# Side-chain substitutions in a nanobody against an *Anseongella* cysteine-rich secretory family protein

The surface covered by the nanobody combined an exposed strand, a neighbouring loop and a pair of helical histidines on a cysteine-rich secretory family protein from *Anseongella ginsenosidimutans*. None of the binders was made or assayed, so all structures and outcomes are computational predictions.

Target sequence: MEQQVVQLVNKYRRSKGLSPLRTDPAMQQEAERHSLNMARGRIPLSHNGFEGRIRNVREKTGVKGRSGENVAEGYKTAREVVDAWIRSPGHRKHMLGAFDLTGVGIVRSRNGNLYFTQLFIAVKYNSK

Starting nanobody: QVQLQESGGGLVQPGGSLRLSCSASGSTSSLHVMGWYRQALGKQRELVANINRYGRTYYIDSVKGRFTISRDNAKNMVYLQMNSLKPEDTAVYFCNAYPAILSSGGDDDQYWGQGTQVTVSS

Modelled complex:
Amino acid sequence: MEQQVVQLVNKYRRSKGLSPLRTDPAMQQEAERHSLNMARGRIPLSHNGFEGRIRNVREKTGVKGRSGENVAEGYKTAREVVDAWIRSPGHRKHMLGAFDLTGVGIVRSRNGNLYFTQLFIAVKYNSK
Amino acid sequence: QVQLQESGGGLVQPGGSLRLSCSASGSTSSLHVMGWYRQALGKQRELVANINRYGRTYYIDSVKGRFTISRDNAKNMVYLQMNSLKPEDTAVYFCNAYPAILSSGGDDDQYWGQGTQVTVSS
Repeated sequence: MEQQVVQLVNKYRRSKGLSPLRTDPAMQQEAERHSLNMARGRIPLSHNGFEGRIRNVREKTGVKGRSGENVAEGYKTAREVVDAWIRSPGHRKHMLGAFDLTGVGIVRSRNGNLYFTQLFIAVKYNSK
Repeated sequence: QVQLQESGGGLVQPGGSLRLSCSASGSTSSLHVMGWYRQALGKQRELVANINRYGRTYYIDSVKGRFTISRDNAKNMVYLQMNSLKPEDTAVYFCNAYPAILSSGGDDDQYWGQGTQVTVSS
């Protein structure tokens, strides 16, 4: 399912003339950790700890560009969550953003609900 | 498109109780998480409790066992029963709601009420 989310996001990016995002193992690990924390009830559906997740990825990869995060709860398929994100302007902005690397983590809670996290990072620093 | 209105704040003695209510109106069908944040004078706004549409609750440690969140999905209401109140619970309490998706970077998918003052003082 994690790979399906990336494939659907990249299909959408291709339809808009954008380069595909590449999956990074450190980003996938951080996304899975966040989804686990939400699924276990340690935190609610949220971006709590986002800056720390990005710092950890930067330390492991050396990339320093801009970043983004999309989260979701309760969707049953990769198609459903990606379609919901496409319909939301803020989530769509990340999906079509000037990013290069991504990672997806999906964890099921004890009651069967799925928690989704997708991280996005640009390789090049885009600042004046 | 979604309006949140809090009620039930006030002045109470330590050990007392208050019940906060929040009604949601407008385009409420997309709302998934409803809950309460608080902001004490000179401090950052912090989560207190929330509840998803299936009834799953979350509480910060300092309120566990004293506060109870509940919701009425048919009426688009969320409630916070606050028992055994302490002076450190003094804050403006804000109702908050958002859908089952959330994006980073200051996205306006979340909705906020105007806040209601809770003061715990002898």

Residues are numbered sequentially along each chain, without an antibody numbering scheme. Initially, binder residues 100 to 104, in the third complementarity-determining region (CDR3), lay along target Glu69 to Glu73 and beside target His47 and His91. CDR2 reached the target segment from Met38 to Pro44. Each mutant was compared with the parent sequence, the best design up to that point.

## 1. His32 to Lys, Leu102 to His and Ser103 to Tyr

With these substitutions, the predicted verdict was severe impairment, and no reliable complex emerged. His32 in CDR1 had hydrogen-bonded to target Glu73, while the backbones of Leu102 and Ser103 had bonded to target His47 and His91. The new rings may have crowded that site, although no single substitution could be blamed.

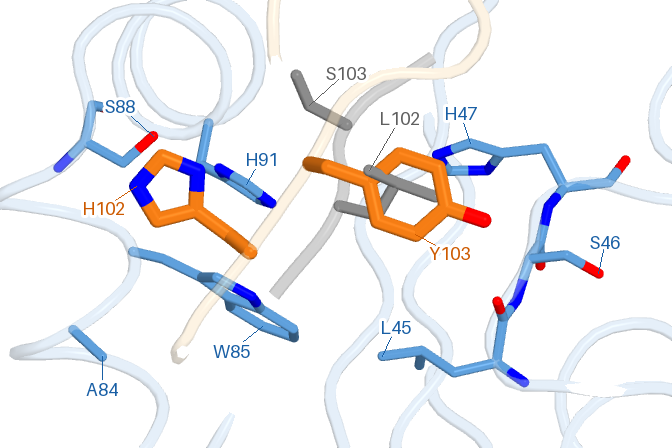
Leu102 to His and Ser103 to Tyr, overlaid on the earlier pose near target His47 and His91, with old side chains gray, new ones orange and target residues blue. In every panel, a dashed line is a polar contact in that particular model; the text follows the consensus of the predictions, so the two can differ.

## 2. Ser104 to Thr

Against the parent sequence, the predicted advantage went to this mutant, which replaced it. Threonine preserved serine's bonds to target His47 and Glu69 and its packing against Phe50, while adding backbone and side-chain hydrogen bonds to target His94. Its branched side chain may have held the hydroxyl in a more useful orientation.

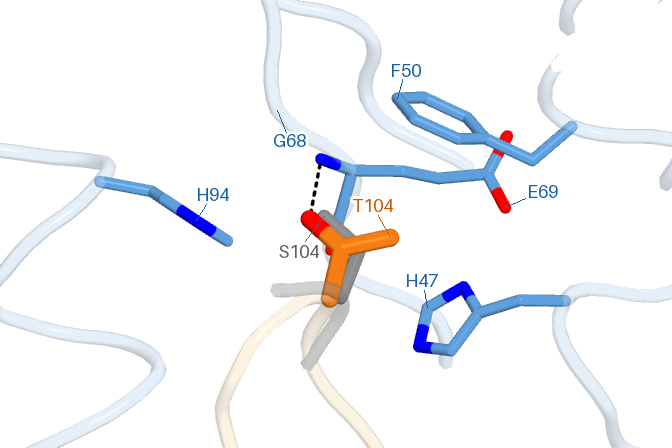
Ser104 to Thr among target His47, Phe50, Glu69 and His94.

## 3. Gly106 to Asn

This substitution strengthened predicted binding and was carried forward. Glycine had made no lasting contact, whereas asparagine rested against target Gly90. Lacking a side chain, that target residue leaves helix backbone exposed, and covering it plausibly helped.

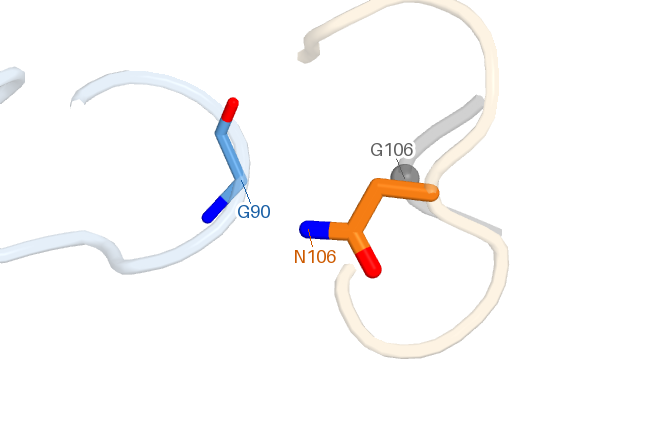
Gly106 to Asn beside target Gly90.

## 4. Ser103 to Leu

The computed binding verdict for Ser103 to Leu was much worse. Leucine kept the backbone bonds and extended its packing from target His91 to Gly90 and His94. However, binder Thr104 lost its side-chain bond to His94, and binder Asn106 left Gly90. The bulkier residue apparently gained contacts at its neighbours' expense.

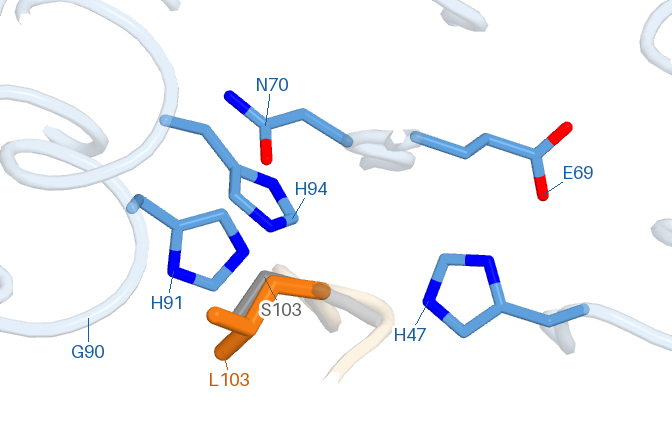
Ser103 to Leu near target Gly90, His91 and His94.

## 5. Asp109 to Glu

With glutamate introduced here, binding was predicted to be essentially unchanged, and aspartate stayed. The longer side chain turned a glancing approach into hydrogen bonds with target Ser88 and His91, while binder Leu102 lost contact with target Leu45. Exposed hydrogen bonds compete with water, which may have limited their value.

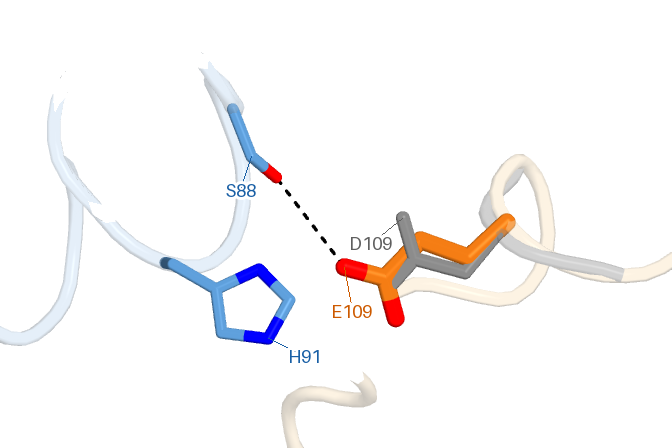
Asp109 to Glu beside target Ser88 and His91.

## 6. Tyr54 to Lys and Ala100 to Leu

The parent sequence held a large predicted advantage over this mutant, which had no dependable pose. Tyr54 in CDR2 had only grazed target Asn113, but Ala100 had paired backbone to backbone with target Glu73. Leucine may have disturbed that pairing, though its effect was not isolated.

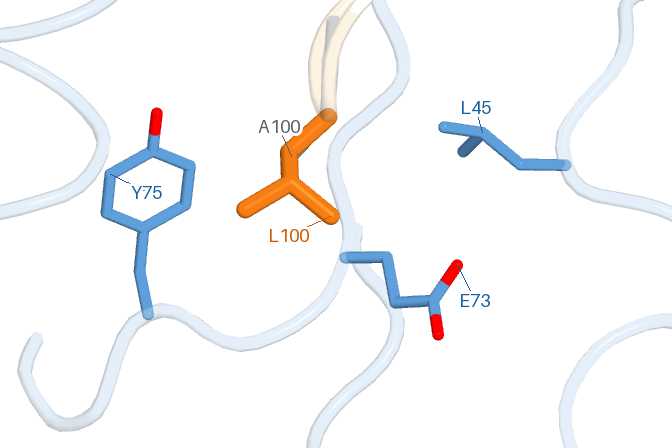
Ala100 to Leu near target Leu45, Glu73 and Tyr75.

## 7. Thr104 to Tyr

Tyrosine left predicted binding about where it was and was not adopted. It retained the backbone bonds and packing, but exchanged threonine's side-chain bonds to target His94 and the Glu69 backbone for one to target Glu51. Binder Ser103 also gained bonds to target Asn70 and Gly90, so gains and losses may have balanced.

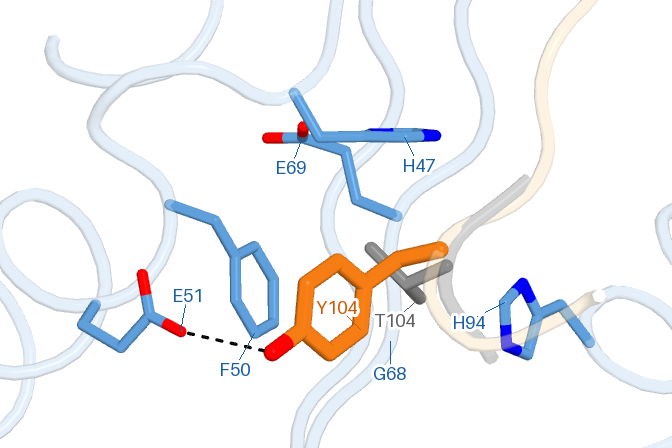
Thr104 to Tyr near target Phe50, Glu51, Glu69 and His94.

## 8. Tyr54 to Asp, Leu102 to Tyr and Asn106 to Leu

The predicted verdict on this combination was a steep decline, with no trustworthy binding mode. Leu102 had fitted among target Leu45, His47 and Val71, and Asn106 had covered target Gly90. Both mutants with a ring at position 102 had now fared badly, suggesting limited room, but each carried other substitutions.

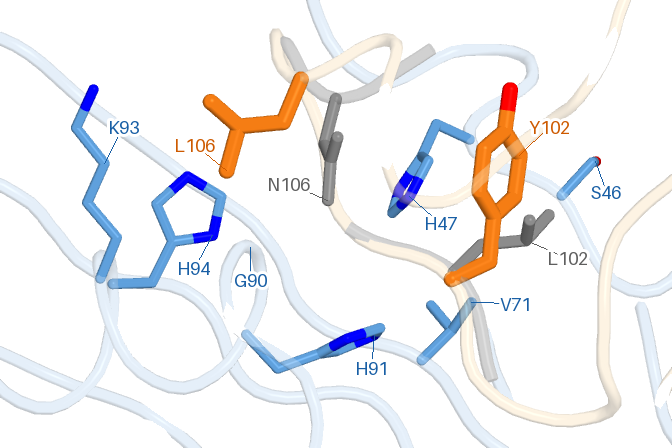
Leu102 to Tyr and Asn106 to Leu near target His47, Val71, Gly90 and His91.

## 9. Val33 to Asn and Asp109 to Glu

When these were introduced together, the prediction was improvement, and both entered the parent sequence. Val33 in CDR1 had scarcely reached target Leu45, whereas asparagine donated a hydrogen bond to target Glu73. Glu109 again bonded to target Ser88 and His91. Since Glu109 alone had been neutral, the gain probably required Asn33.

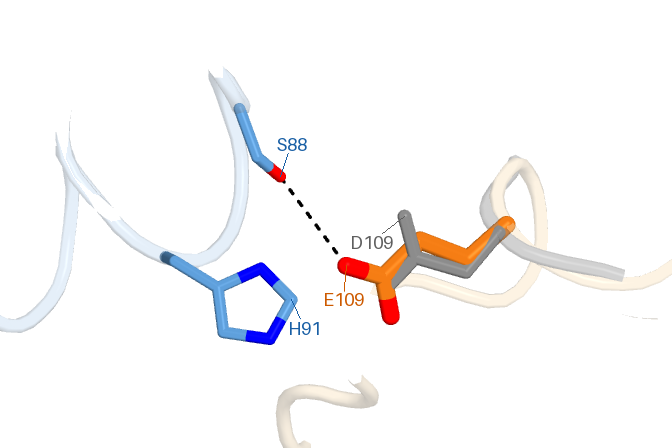
Asp109 to Glu with target Ser88 and His91.

## 10. Leu31 to Ile, Tyr54 to Gly and Asp107 to Pro

The predicted advantage lay with this mutant, and all three substitutions were retained. Positions 31 and 107 had no persistent target contact before or after, and glycine gave up tyrosine's packing against target Asn113. Binder Asn33, Leu102 and Glu109 also lost contacts with target Glu73, Leu45 and Ser88, respectively. The contacts did not explain the gain.

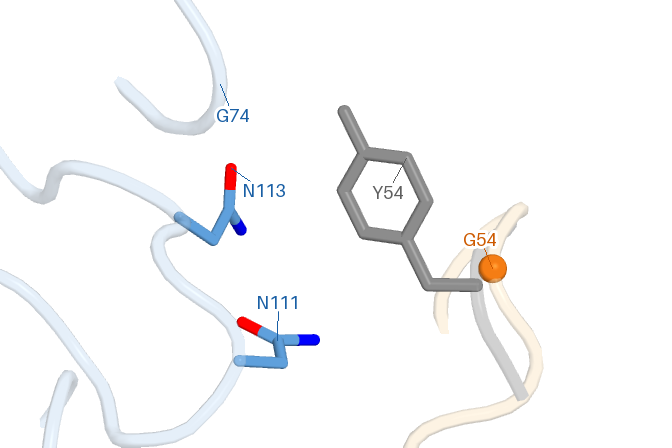
Tyr54 to Gly near target Gly74, Asn111 and Asn113.

## 11. Asn50 to Met and Asn52 to Lys

This CDR2 pair weakened predicted binding. Methionine packed against target Pro44, as asparagine had. Lysine replaced a hydrogen bond to target Glu73 with a salt bridge and bonded to target Tyr115, while binder Arg56 lost its bonds to Tyr115 and the Met38 backbone. Whatever the cause, the salt bridge did not ensure a better design.

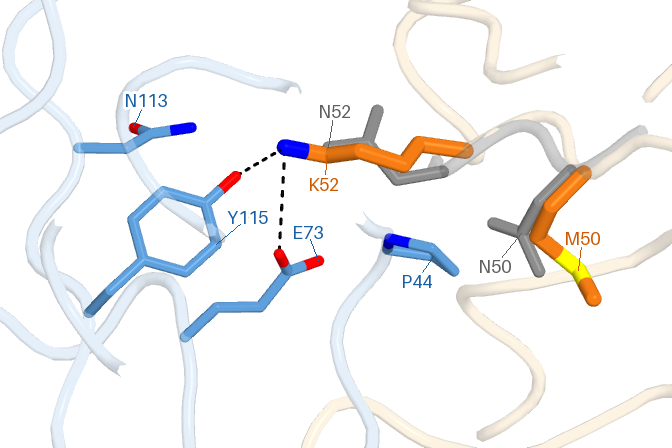
Asn50 to Met and Asn52 to Lys near target Pro44, Glu73 and Tyr115.

## 12. Tyr58 to Asp

By the computed verdict, binding worsened. The tyrosine ring had lain across target Arg42, Ile43 and Pro44, whereas aspartate reached only Pro44 and formed no salt bridge with Arg42. This loop appeared to suit a broad ring better than a short, charged group.

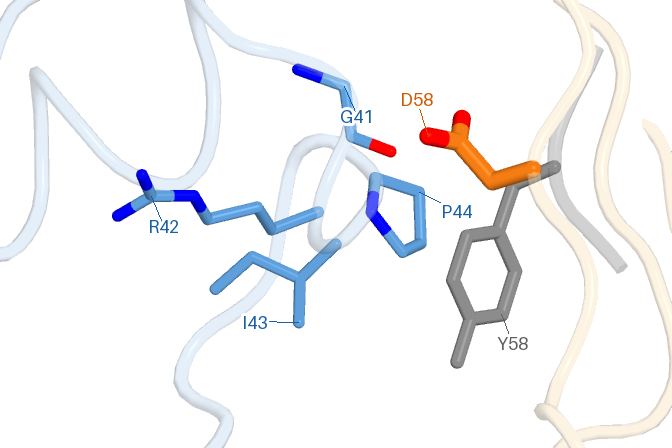
Tyr58 to Asp beside target Arg42, Ile43 and Pro44.

## 13. Tyr98 to Lys and Ala100 to Tyr

With these CDR3 substitutions, the expected result was marked impairment. Tyr98 had packed against target Leu45 and hydrogen-bonded to its backbone, but lysine hardly met it. Tyr100 kept the backbone pairing with target Glu73 and added contact with Tyr75. The loss at Leu45 was the more evident explanation, though the substitutions were not separated here.

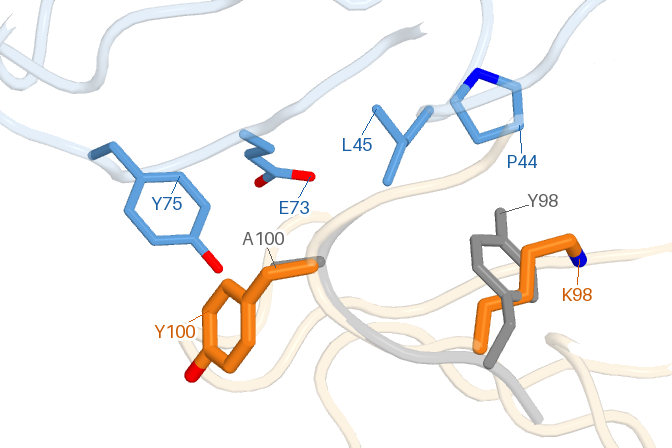
Tyr98 to Lys and Ala100 to Tyr near target Leu45, Glu73 and Tyr75.

## 14. Tyr98 to Leu

The parent sequence was predicted to bind far better than this mutant. Leucine made no stable target contact, and binder Glu109 lost its bond to target His91. Binder Leu102 regained packing against target Leu45 and Val71 without rescuing the design. Hydrophobicity alone thus seemed unable to replace tyrosine's reach and hydroxyl.

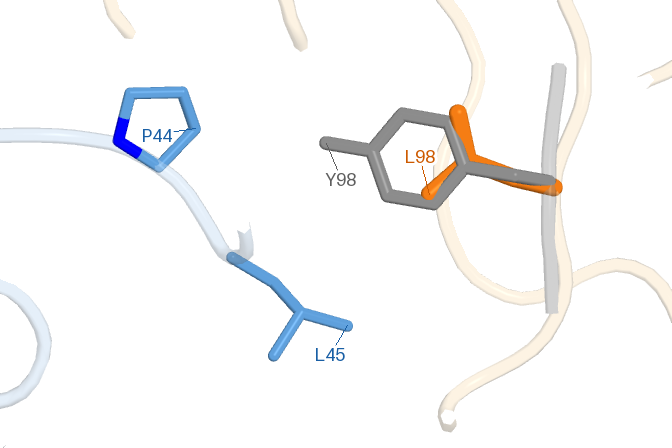
Tyr98 to Leu beside target Pro44 and Leu45.

## 15. Ile101 to Phe

Phenylalanine left modelled binding much the same, and isoleucine was kept. Both packed against target Ala72, Tyr75 and His91, but the ring touched Ser88 instead of Trp85. A bond to target Glu73 also passed from binder His32 to Asn33. The site apparently accepted extra bulk without rewarding it.

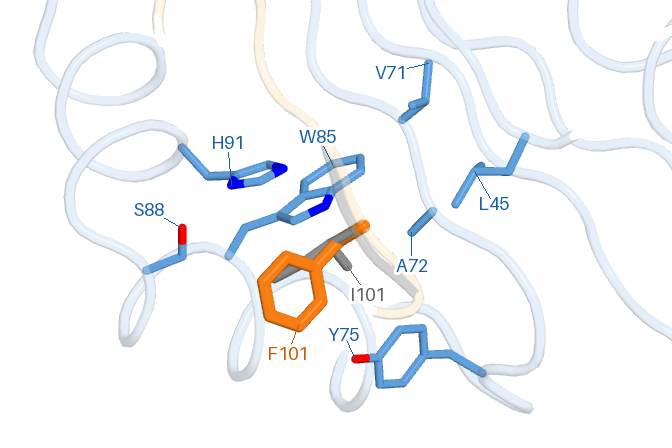
Ile101 to Phe among target Ala72, Tyr75, Trp85, Ser88 and His91.

## 16. His32 to Tyr, Tyr58 to Met and Ile101 to Gln

The predicted verdict was far poorer binding, and the mutant could not be placed with confidence. It altered three contact sites at once: His32 at target Glu73, Tyr58 on the target's Arg42 loop, and Ile101 in the largely nonpolar patch around target Tyr75. Their individual contributions remained unresolved.

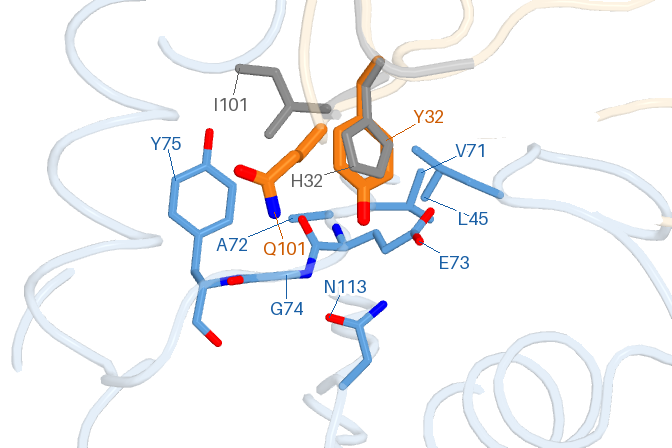
His32 to Tyr and Ile101 to Gln, overlaid on the earlier pose near target Ala72, Glu73 and Tyr75.

## 17. Arg56 to Asn and Ile101 to Ala

On introducing this pair, the prediction was little change, and the parent sequence stood. Asparagine gave up arginine's bonds to target Tyr115 and the Met38 and Ala39 backbone, merely brushing Asn111. Alanine retained target Ala72 and His91 but lost Tyr75 and Trp85. Binder Asn33 regained its bond to target Glu73, while Glu109 lost its bond to target His91. The tie suggested that neither long side chain was indispensable.

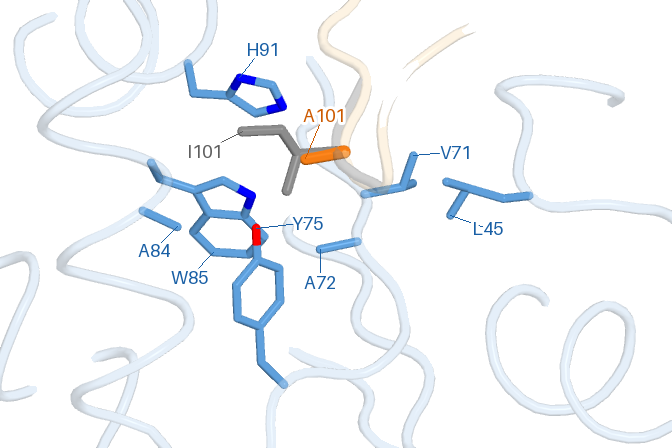
Ile101 to Ala near target Ala72, Tyr75, Trp85 and His91.

## The resulting design and the target's preferences

The best design was mutant 10, which had a confidently modelled interface and was predicted to bind far better than the starting nanobody. It carried Ile31, Asn33, Gly54, Thr104, Asn106, Pro107 and Glu109.

Final nanobody: QVQLQESGGGLVQPGGSLRLSCSASGSTSSIHNMGWYRQALGKQRELVANINRGGRTYYIDSVKGRFTISRDNAKNMVYLQMNSLKPEDTAVYFCNAYPAILSTGNPDEQYWGQGTQVTVSS

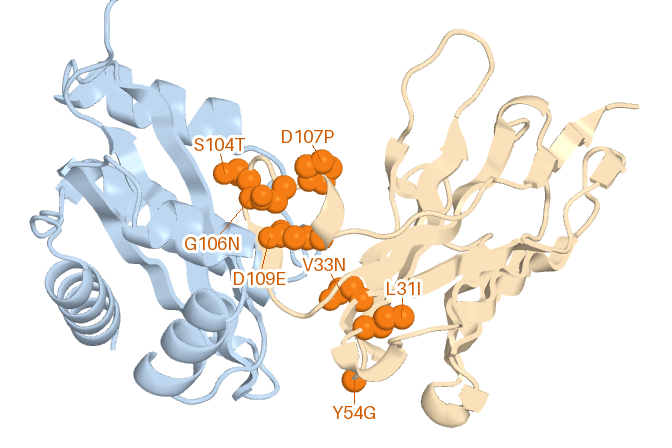
The final complex, with the target pale blue, the binder pale orange and side chains differing from the start shown as orange spheres.

The predictions favored a CDR3 whose backbone paired with target Glu69, Val71 and Glu73 and bonded to target His47 and His91. Within it, they favored a small serine at binder position 103, threonine or tyrosine at 104, and asparagine at 106 against target Gly90. Binder Tyr98 and Tyr58 appeared to supply the rings suited to the target loop from Arg42 to Leu45, while binder His32 and Asn52 provided polar partners for target Glu73. Position 101 tolerated nonpolar side chains of varied size.

The clearest substitutions to avoid were leucine at binder position 98 or 103 and aspartate at 58. Enlarging Ala100 or Leu102 and replacing His32 were also disfavored, but only in combination with other substitutions. Added contacts were no guarantee of better predicted binding, particularly when existing ones were lost in exchange.